How do you grip a surface made largely of alanine, valine and bare backbone? That is the problem posed by this site on an NmrA family NAD(P)-binding protein from Actinomycetota. Our 87-residue minibinder starts with its strands paired to the target's and its helices resting against small, nonpolar side chains.

Target: MPGPGRAAMIAVTGASGALGGRVAVDAAVAAGVERIVYTSFFGAAPDTTFTFGRDHFHTEEHIKQTPLAWTFLRDNIYLDFMPVFVGEGGVIRGPAGDGRAAVVARDDIAASAAVALTEDGHAGAAYAMTGPEALTLAEVAQQVGQAAGRLVTYVPEARASRSPSGAPEWEIEGWVTSYAAIAAGELEPVSEDVERLTGRKPISLAGFLRDNQDSYRHLVKT

Starting binder: MSKELVVFIEVDEEELKNKENYEKLVELLKKLIEAGLNVGIFEGDDIEPFIAAFREYGELTKRVKFSDVNEEIIKELIEAVIKAKES

Predicted structure:
Amino acid sequence: MPGPGRAAMIAVTGASGALGGRVAVDAAVAAGVERIVYTSFFGAAPDTTFTFGRDHFHTEEHIKQTPLAWTFLRDNIYLDFMPVFVGEGGVIRGPAGDGRAAVVARDDIAASAAVALTEDGHAGAAYAMTGPEALTLAEVAQQVGQAAGRLVTYVPEARASRSPSGAPEWEIEGWVTSYAAIAAGELEPVSEDVERLTGRKPISLAGFLRDNQDSYRHLVKT
Amino acid sequence: MSKELVVFIEVDEEELKNKENYEKLVELLKKLIEAGLNVGIFEGDDIEPFIAAFREYGELTKRVKFSDVNEEIIKELIEAVIKAKES
């Protein structure tokens, strides 16, 4: 069977800055690129609590003004990072209250991107990328603790406790507002879009921890 | 069936604020597109899951940091694209 020709692609990745990847998008347009799959953020809108979610919204609007045939994957918070949130003494600290986030595995984002770029029918679509369940940070702490074999707890605070030393103010605000977005319920809705795209159930936090023991290795030795 | 080639170019947005670097990226992309590539843009701190996903989908993959790109690497990328199209 003759295929659709070539499904070759150029993936351009980088840290999101104040421009949210718009310079790379402009370079792609100038070069004559026809198709883009852009990893945006769940609930991206001009007034979301998470500052990077606002940046993603503006990048989406920028892309829509180009001739690119676009697909947006609006990712929830990556469950891969949950063990990294555990700080001193086995505690996750932050201003998430008792809010929930439908955290999603990076492997599911990647699989969805491969589908969206290589299969027809995804141009002009925006997908909500979530895992299978909305979790509180207390539930996250419990699951990480069970995997690591130690007590892990969540302590709600008014400020994020995981800011990198020396980080710019915009990056610190991103960390803080991501927790605040959870507290506001903005990240709670669960979507079936990962399963619709990939044909497989999305990876749960428990499944990720079982299959990726290196993710919490730093917690095991106390 | 022959596999398609996906080229992953890792770029730092700060690099692109330099006009010379921006123009180098545009020129690189033009050459690769003329050889038969399409472009996806993925944001994140790690491209390994994307490489693995495209390989599971049946694609060949190549990875390069934009800061490392020179004439020899461009030639290697174009040759890899052409070889993938011929298989």

Every structure and change in binding here is computed, not measured. Swaps are always in the binder, and each mutant is compared with the parent, the best design so far.

## Strand and helix faces

The Phe8Leu+Val26Phe+Asn38Phe mutant loses a great deal of predicted strength against the parent. Phe8 had touched target Ala11, Val26 lay against target Ala27, Ala30 and Ala31, and Asn38 paired with the target's backbone. No reliable complex emerges, so crowding by the new rings is only a guess.

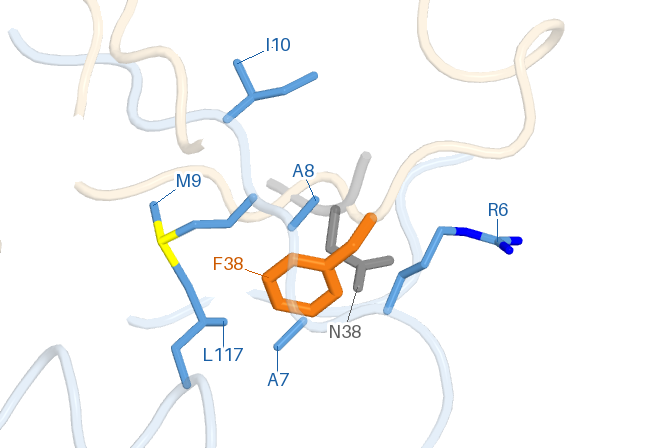
Asn38Phe overlaid on the parent's pose near target Arg6 to Ile10, with the old side chain gray, the new one orange and the target blue. Dashes in these pictures mark polar contacts in a single prediction; the text goes by what most predictions agree on, which may be fewer bonds.

## Moving an aromatic ring

Expected effect on affinity of Phe8Val+Glu43Tyr: detrimental. The shorter Val8 no longer reaches target Ala11, and binder Phe42 loses it too. Tyr43 keeps the backbone hydrogen bond to target Thr39 but trades target Tyr38 for Gly21. Thinner packing along the strand may be the cost.

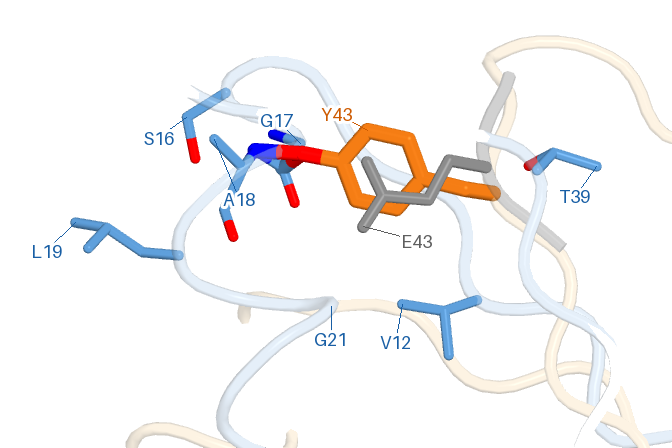
Glu43Tyr near target Val12, Gly21 and Thr39.

## Tyrosines around the third helix

With Phe8Val+Phe50Tyr+Glu59Tyr, the binder is predicted to hold the target more tightly. Tyr50 keeps the old ring's place against target Ala110 and Ala113, while Val8 only grazes the target. Glu59 had merely brushed target Thr118; Tyr59 settles against it and target Pro4. That added packing plausibly helps, though no swap is tested alone. This becomes the parent.

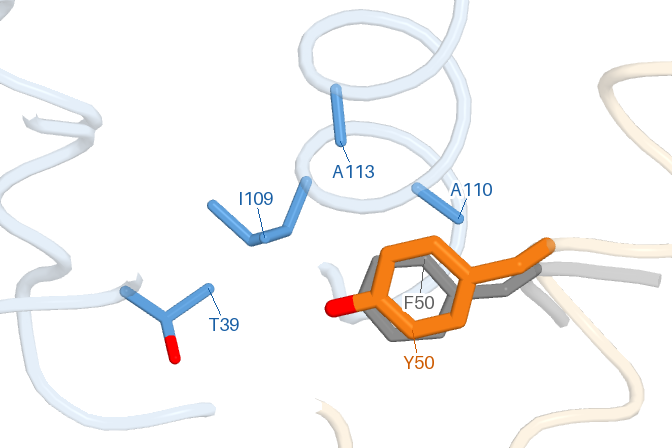
Phe50Tyr beside target Ala110 and Ala113.

## Trading polar and nonpolar groups

According to the model, Val8Tyr+Asn38Leu+Ala53Ser likely diminishes binding. Tyr8 finds no lasting partner. Asn38 had hydrogen-bonded to the backbone of target Pro4, Arg6 and Ala8, and Leu38 loses those bonds. Ser53 adds one to target Ala111, apparently too little to compensate.

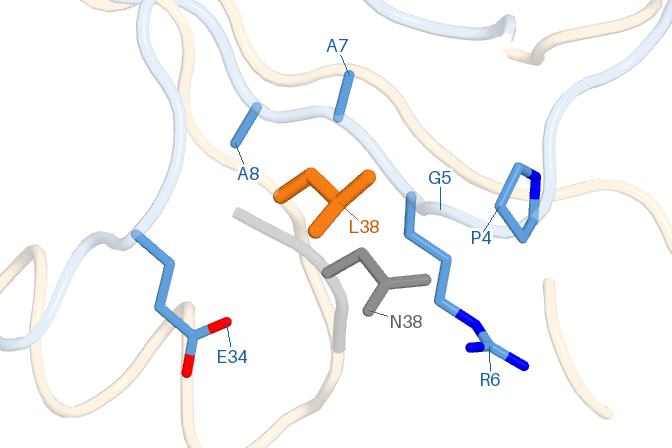
Asn38Leu near target Pro4, Arg6 and Ala8.

## Histidine in the second strand

In the prediction, Phe42His+Glu43Asp+Ile73Glu binds less strongly than the parent. Phe42 had nestled among target Met9, Ile10, Ala11 and Leu117. Of these, the more polar His42 still packs only with Met9, and it loses the backbone bond to target Val12, suggesting a poorer fit. Asp43 stays on target Tyr38, and position 73 makes no lasting contact either way.

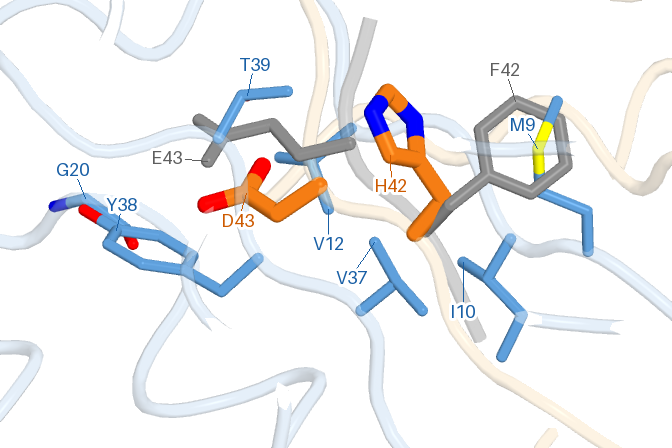
Phe42His+Glu43Asp near target Met9, Ile10, Val12 and Tyr38.

## The second and third helices

The Tyr22Asn+Leu29Ile+Pro49Glu mutant falls far below the parent in computed strength. The binder shifts: position 22 leaves target Val23, Asp26 and Ala27, position 29 moves from target Ile10, Ala31 and Val33 to Ala110 and Ala113, and Glu49 just skims target Ala31. The original seating may depend on the second helix's nonpolar face.

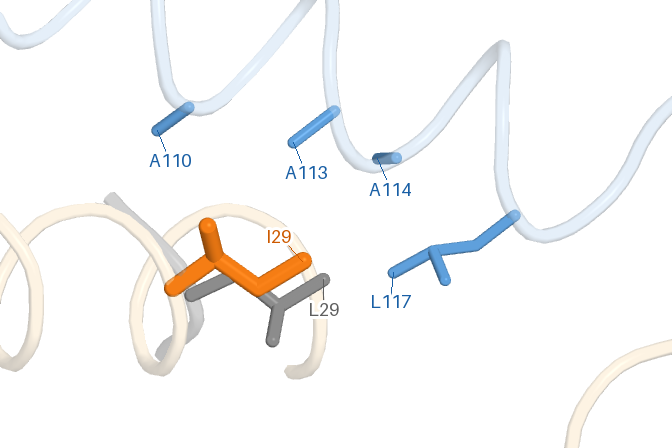
Leu29Ile near target Ala110 and Ala113, with the old binder overlaid on the new pose.

## Removing charges

Predicted effect on affinity of Glu4Gln+Lys30Ile: strongly detrimental. Position 4 switches its hydrogen bond from the backbone of target Gly5 to Gly3, and Ile30 touches target Ala31 just as lysine did. Binder Ile41 and Phe54 lose some packing, but these modest changes hardly explain such a drop.

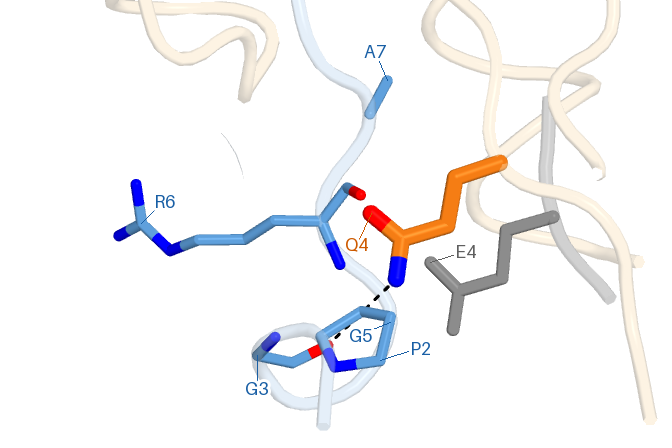
Glu4Gln near target Gly3, Gly5 and Arg6.

## Along the first strand

With Glu4Val+Val11Leu, the modelled binder grips much less tightly. Valine's side chain cannot replace the hydrogen bond from Glu4 to target Gly5. Leu11 still pairs with target Thr13 but loses its backbone bond to target Ala11. Branching close to the backbone suits strands, so valine may hold this pairing better.

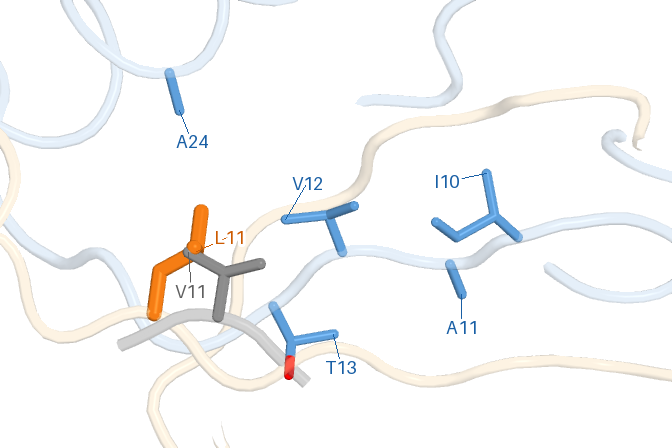
Val11Leu beside target Ile10 to Thr13.

## Branched side chains

The model suggests that Val39Ile+Pro49Thr sharply diminishes binding. Val39 had rested against target Val33, while Pro49 sat at the interface's edge. The mutant cannot be placed with confidence, leaving both an extra methyl group and the loss of a rigid proline as suspects.

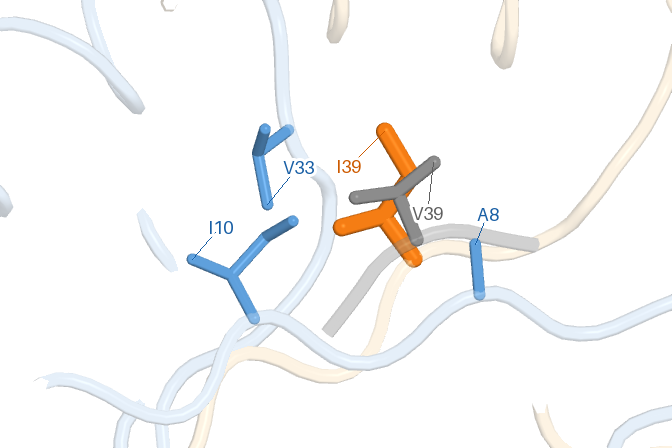
Val39Ile overlaid on the parent's pose near target Ala8, Ile10 and Val33.

## Flexible replacements

Val26Met+Leu37Gln+Tyr57Leu is expected to bind far less strongly than the parent. Tyr57 had covered target Ala111, Ala114 and Val115 and hydrogen-bonded to the Ala111 backbone; Leu57, with neither ring nor hydroxyl, retains only Ala114. Met26 gives up target Ala27, and Gln37 leaves target Arg6. Any of these losses could contribute.

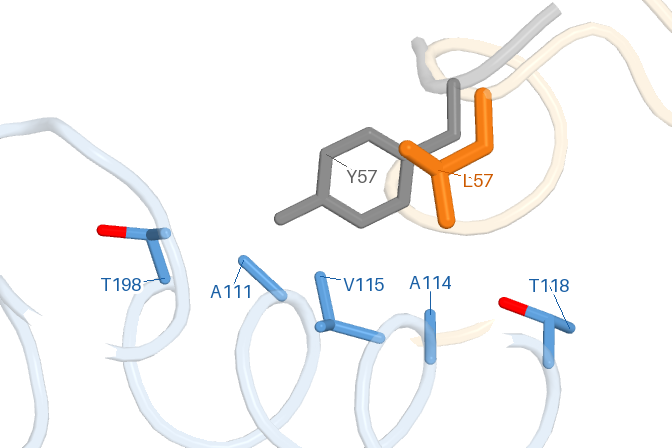
Tyr57Leu beside target Ala111, Ala114 and Val115.

## Exchanging two rings

The Glu10Ala+Phe42Leu+Tyr50Arg mutant gives up much of the parent's predicted strength, and has no dependable binding geometry. Glu10 was peripheral, but Phe42 and Tyr50 both covered nonpolar target surface. Leucine offers less area, and a charged arginine seems ill suited to target Ala110 and Ala113.

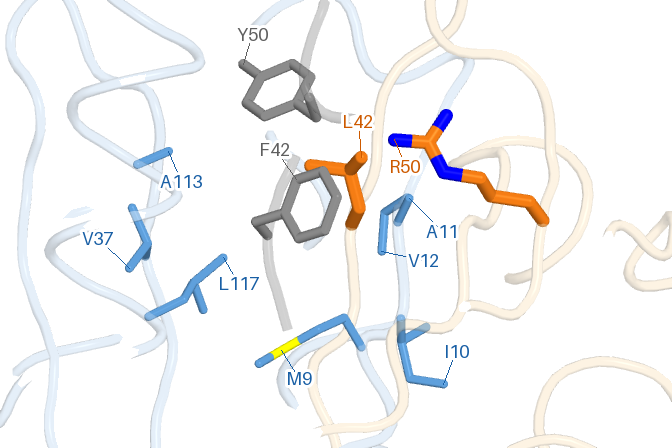
Phe42Leu+Tyr50Arg overlaid on the parent's pose near target Met9, Ala113 and Leu117.

## Larger helix residues

Expected effect on affinity of Ala53Asn+Val81Leu: very detrimental. Ala53 had sat against target Ala110 and Val81 against target Arg6. Both replacements need more room, which may be lacking, but the modelled complex is too uncertain to tell.

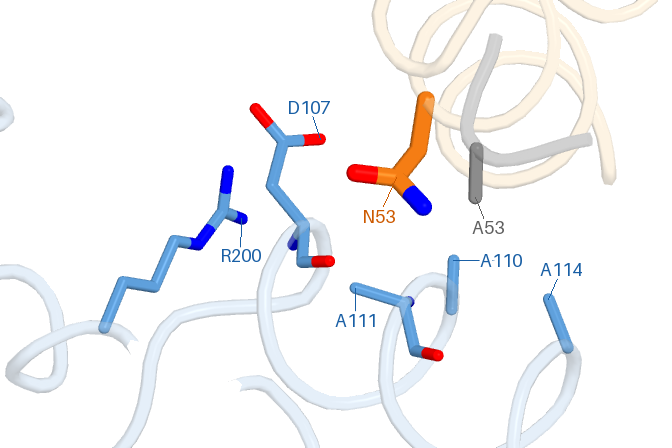
Ala53Asn near target Asp107, Ala110 and Ala111.

## Relocating a negative charge

With Gly40Glu+Glu56Asn, the binder is predicted to attach far less tightly. Gly40 had paired with the backbone of target Ala8 and Ile10, and Glu56 formed a salt bridge with target Arg200. Neither replacement keeps a lasting contact, the binder moves, and its first strand loses backbone bonds too. Position 40 may have no room for a charged side chain.

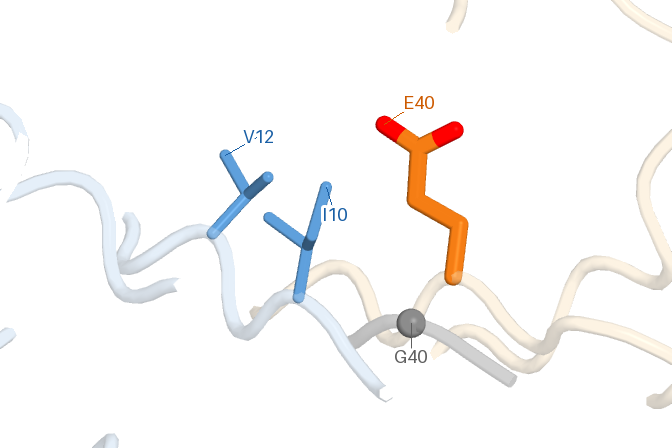
Gly40Glu near target Ile10 and Val12, with the old binder overlaid on the new pose.

## Bulk and charge on the strands

By the model's account, Val7Phe+Glu43Lys likely weakens binding greatly. Val7 had paired with target Ala7 and Met9, and Glu43 touched target Ala15 and Tyr38. With no trustworthy structure, we cannot separate the bulky ring from the charge reversal.

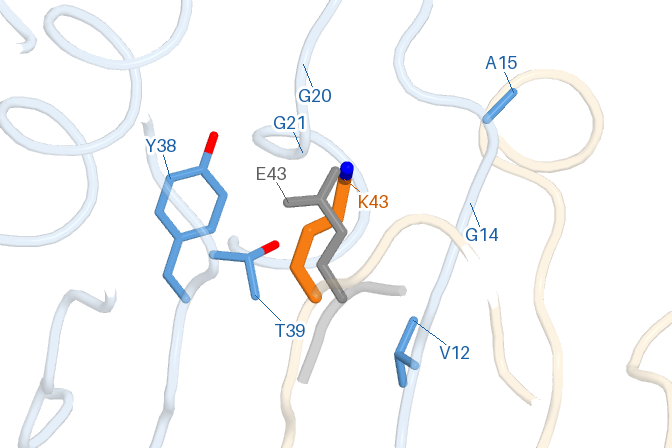
Glu43Lys near target Ala15, Tyr38 and Thr39.

## Both ends of the second strand

The prediction has Leu37Ala+Glu43Tyr binding more strongly than the parent. Ala37 lets go of target Arg6. Tyr43 spreads across target Gly14, Gly21, Ile36 and Tyr38 and hydrogen-bonds to the Gly21 backbone; glycines leave room for a ring to lie close. The same tyrosine made fewer contacts in an earlier, unsuccessful mutant, so its value probably depends on its surroundings. Both swaps carry forward.

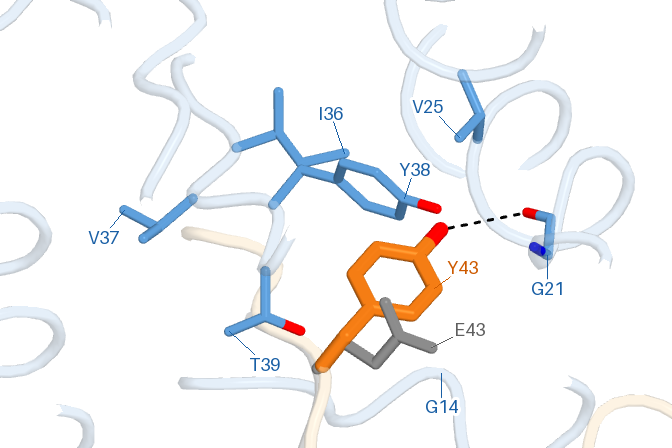
Glu43Tyr among target Gly14, Gly21, Ile36 and Tyr38.

## An isomer and an acid

The Ile33Leu+Asn38Asp mutant loses computed strength against the parent. Leu33 keeps target Gly32 and Val33 and adds Ala31. Asp38 preserves its backbone pairing and forms a salt bridge with target Arg6. These contacts look favorable and do not account for the decline.

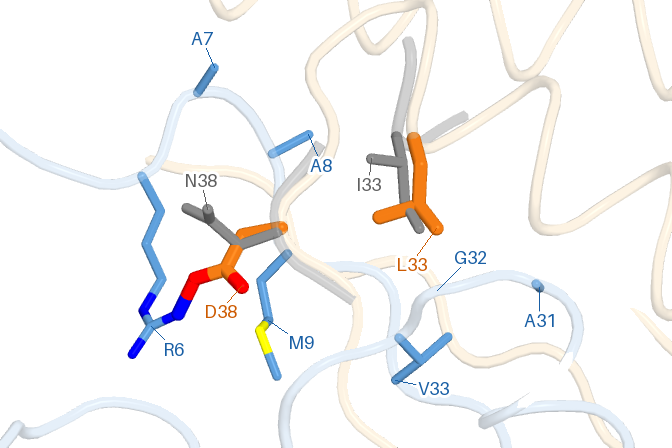
Asn38Asp+Ile33Leu near target Arg6, Ala8 and Ala31 to Val33.

## A ring and an acid

Predicted effect on affinity of Leu25Phe+Asn38Asp: beneficial. Leu25 had only brushed target Ala27, whereas Phe25 presses against it and reaches target Ile10. Asp38 pairs with the backbone of target Arg6 and Ala8, this time without a salt bridge. Since the previous mutant also carried Asp38, the larger ring is a plausible source of the gain, although it is never tested alone. Both swaps are kept.

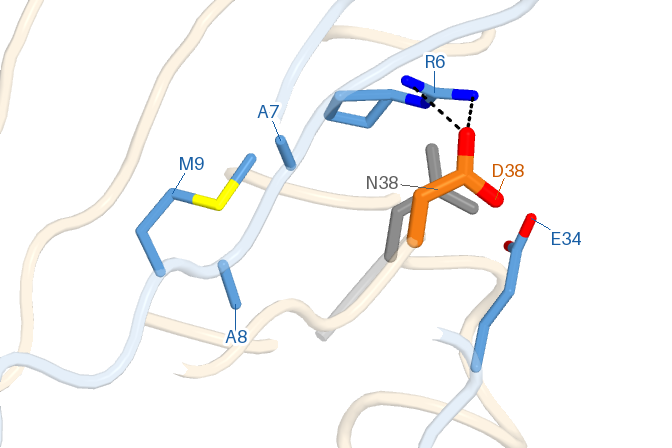
Asn38Asp beside target Arg6 to Met9.

## What this target wants

That last mutant is the best overall, with a confidently modelled interface and far stronger predicted binding than the start. It carries Phe8Val+Leu25Phe+Leu37Ala+Asn38Asp+Glu43Tyr+Phe50Tyr+Glu59Tyr.

Final binder: MSKELVVVIEVDEEELKNKENYEKFVELLKKLIEAGADVGIFYGDDIEPYIAAFREYGYLTKRVKFSDVNEEIIKELIEAVIKAKES

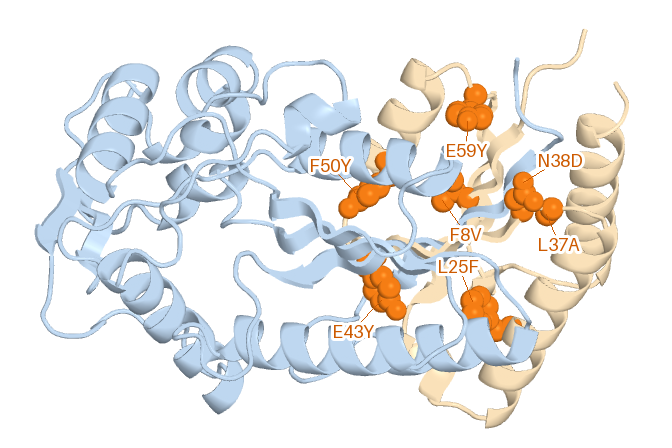
The final complex, with the target pale blue, the binder pale orange and the changed side chains as orange spheres.

The predictions favor backbone pairing on both sides of the target's Ala7 to Thr13 strand. On the binder, that means strand-friendly Val7, Ile9 and Val11 on one side, and on the other a small polar residue at 38, compact Val39 and Gly40, and nonpolar Ile41 and Phe42.

Around this core, they favor broad side chains over the target's small ones. Binder Tyr22, Phe25, Val26 and Leu29 cover the helix around target Ala27, while binder Tyr50, Phe54, Tyr57 and Tyr59 cover target Ala110 to Thr118. Binder Tyr43 and Tyr57 also hydrogen-bond to exposed backbone, and Glu56 supplies an acid for target Arg200.

Because the swaps came in groups, the warnings are tentative: avoid extra bulk at binder positions 7, 11, 39 and 40, avoid replacing the rings at 22, 42, 50 and 57 with smaller or charged groups, and do not assume that a new salt bridge means tighter predicted binding.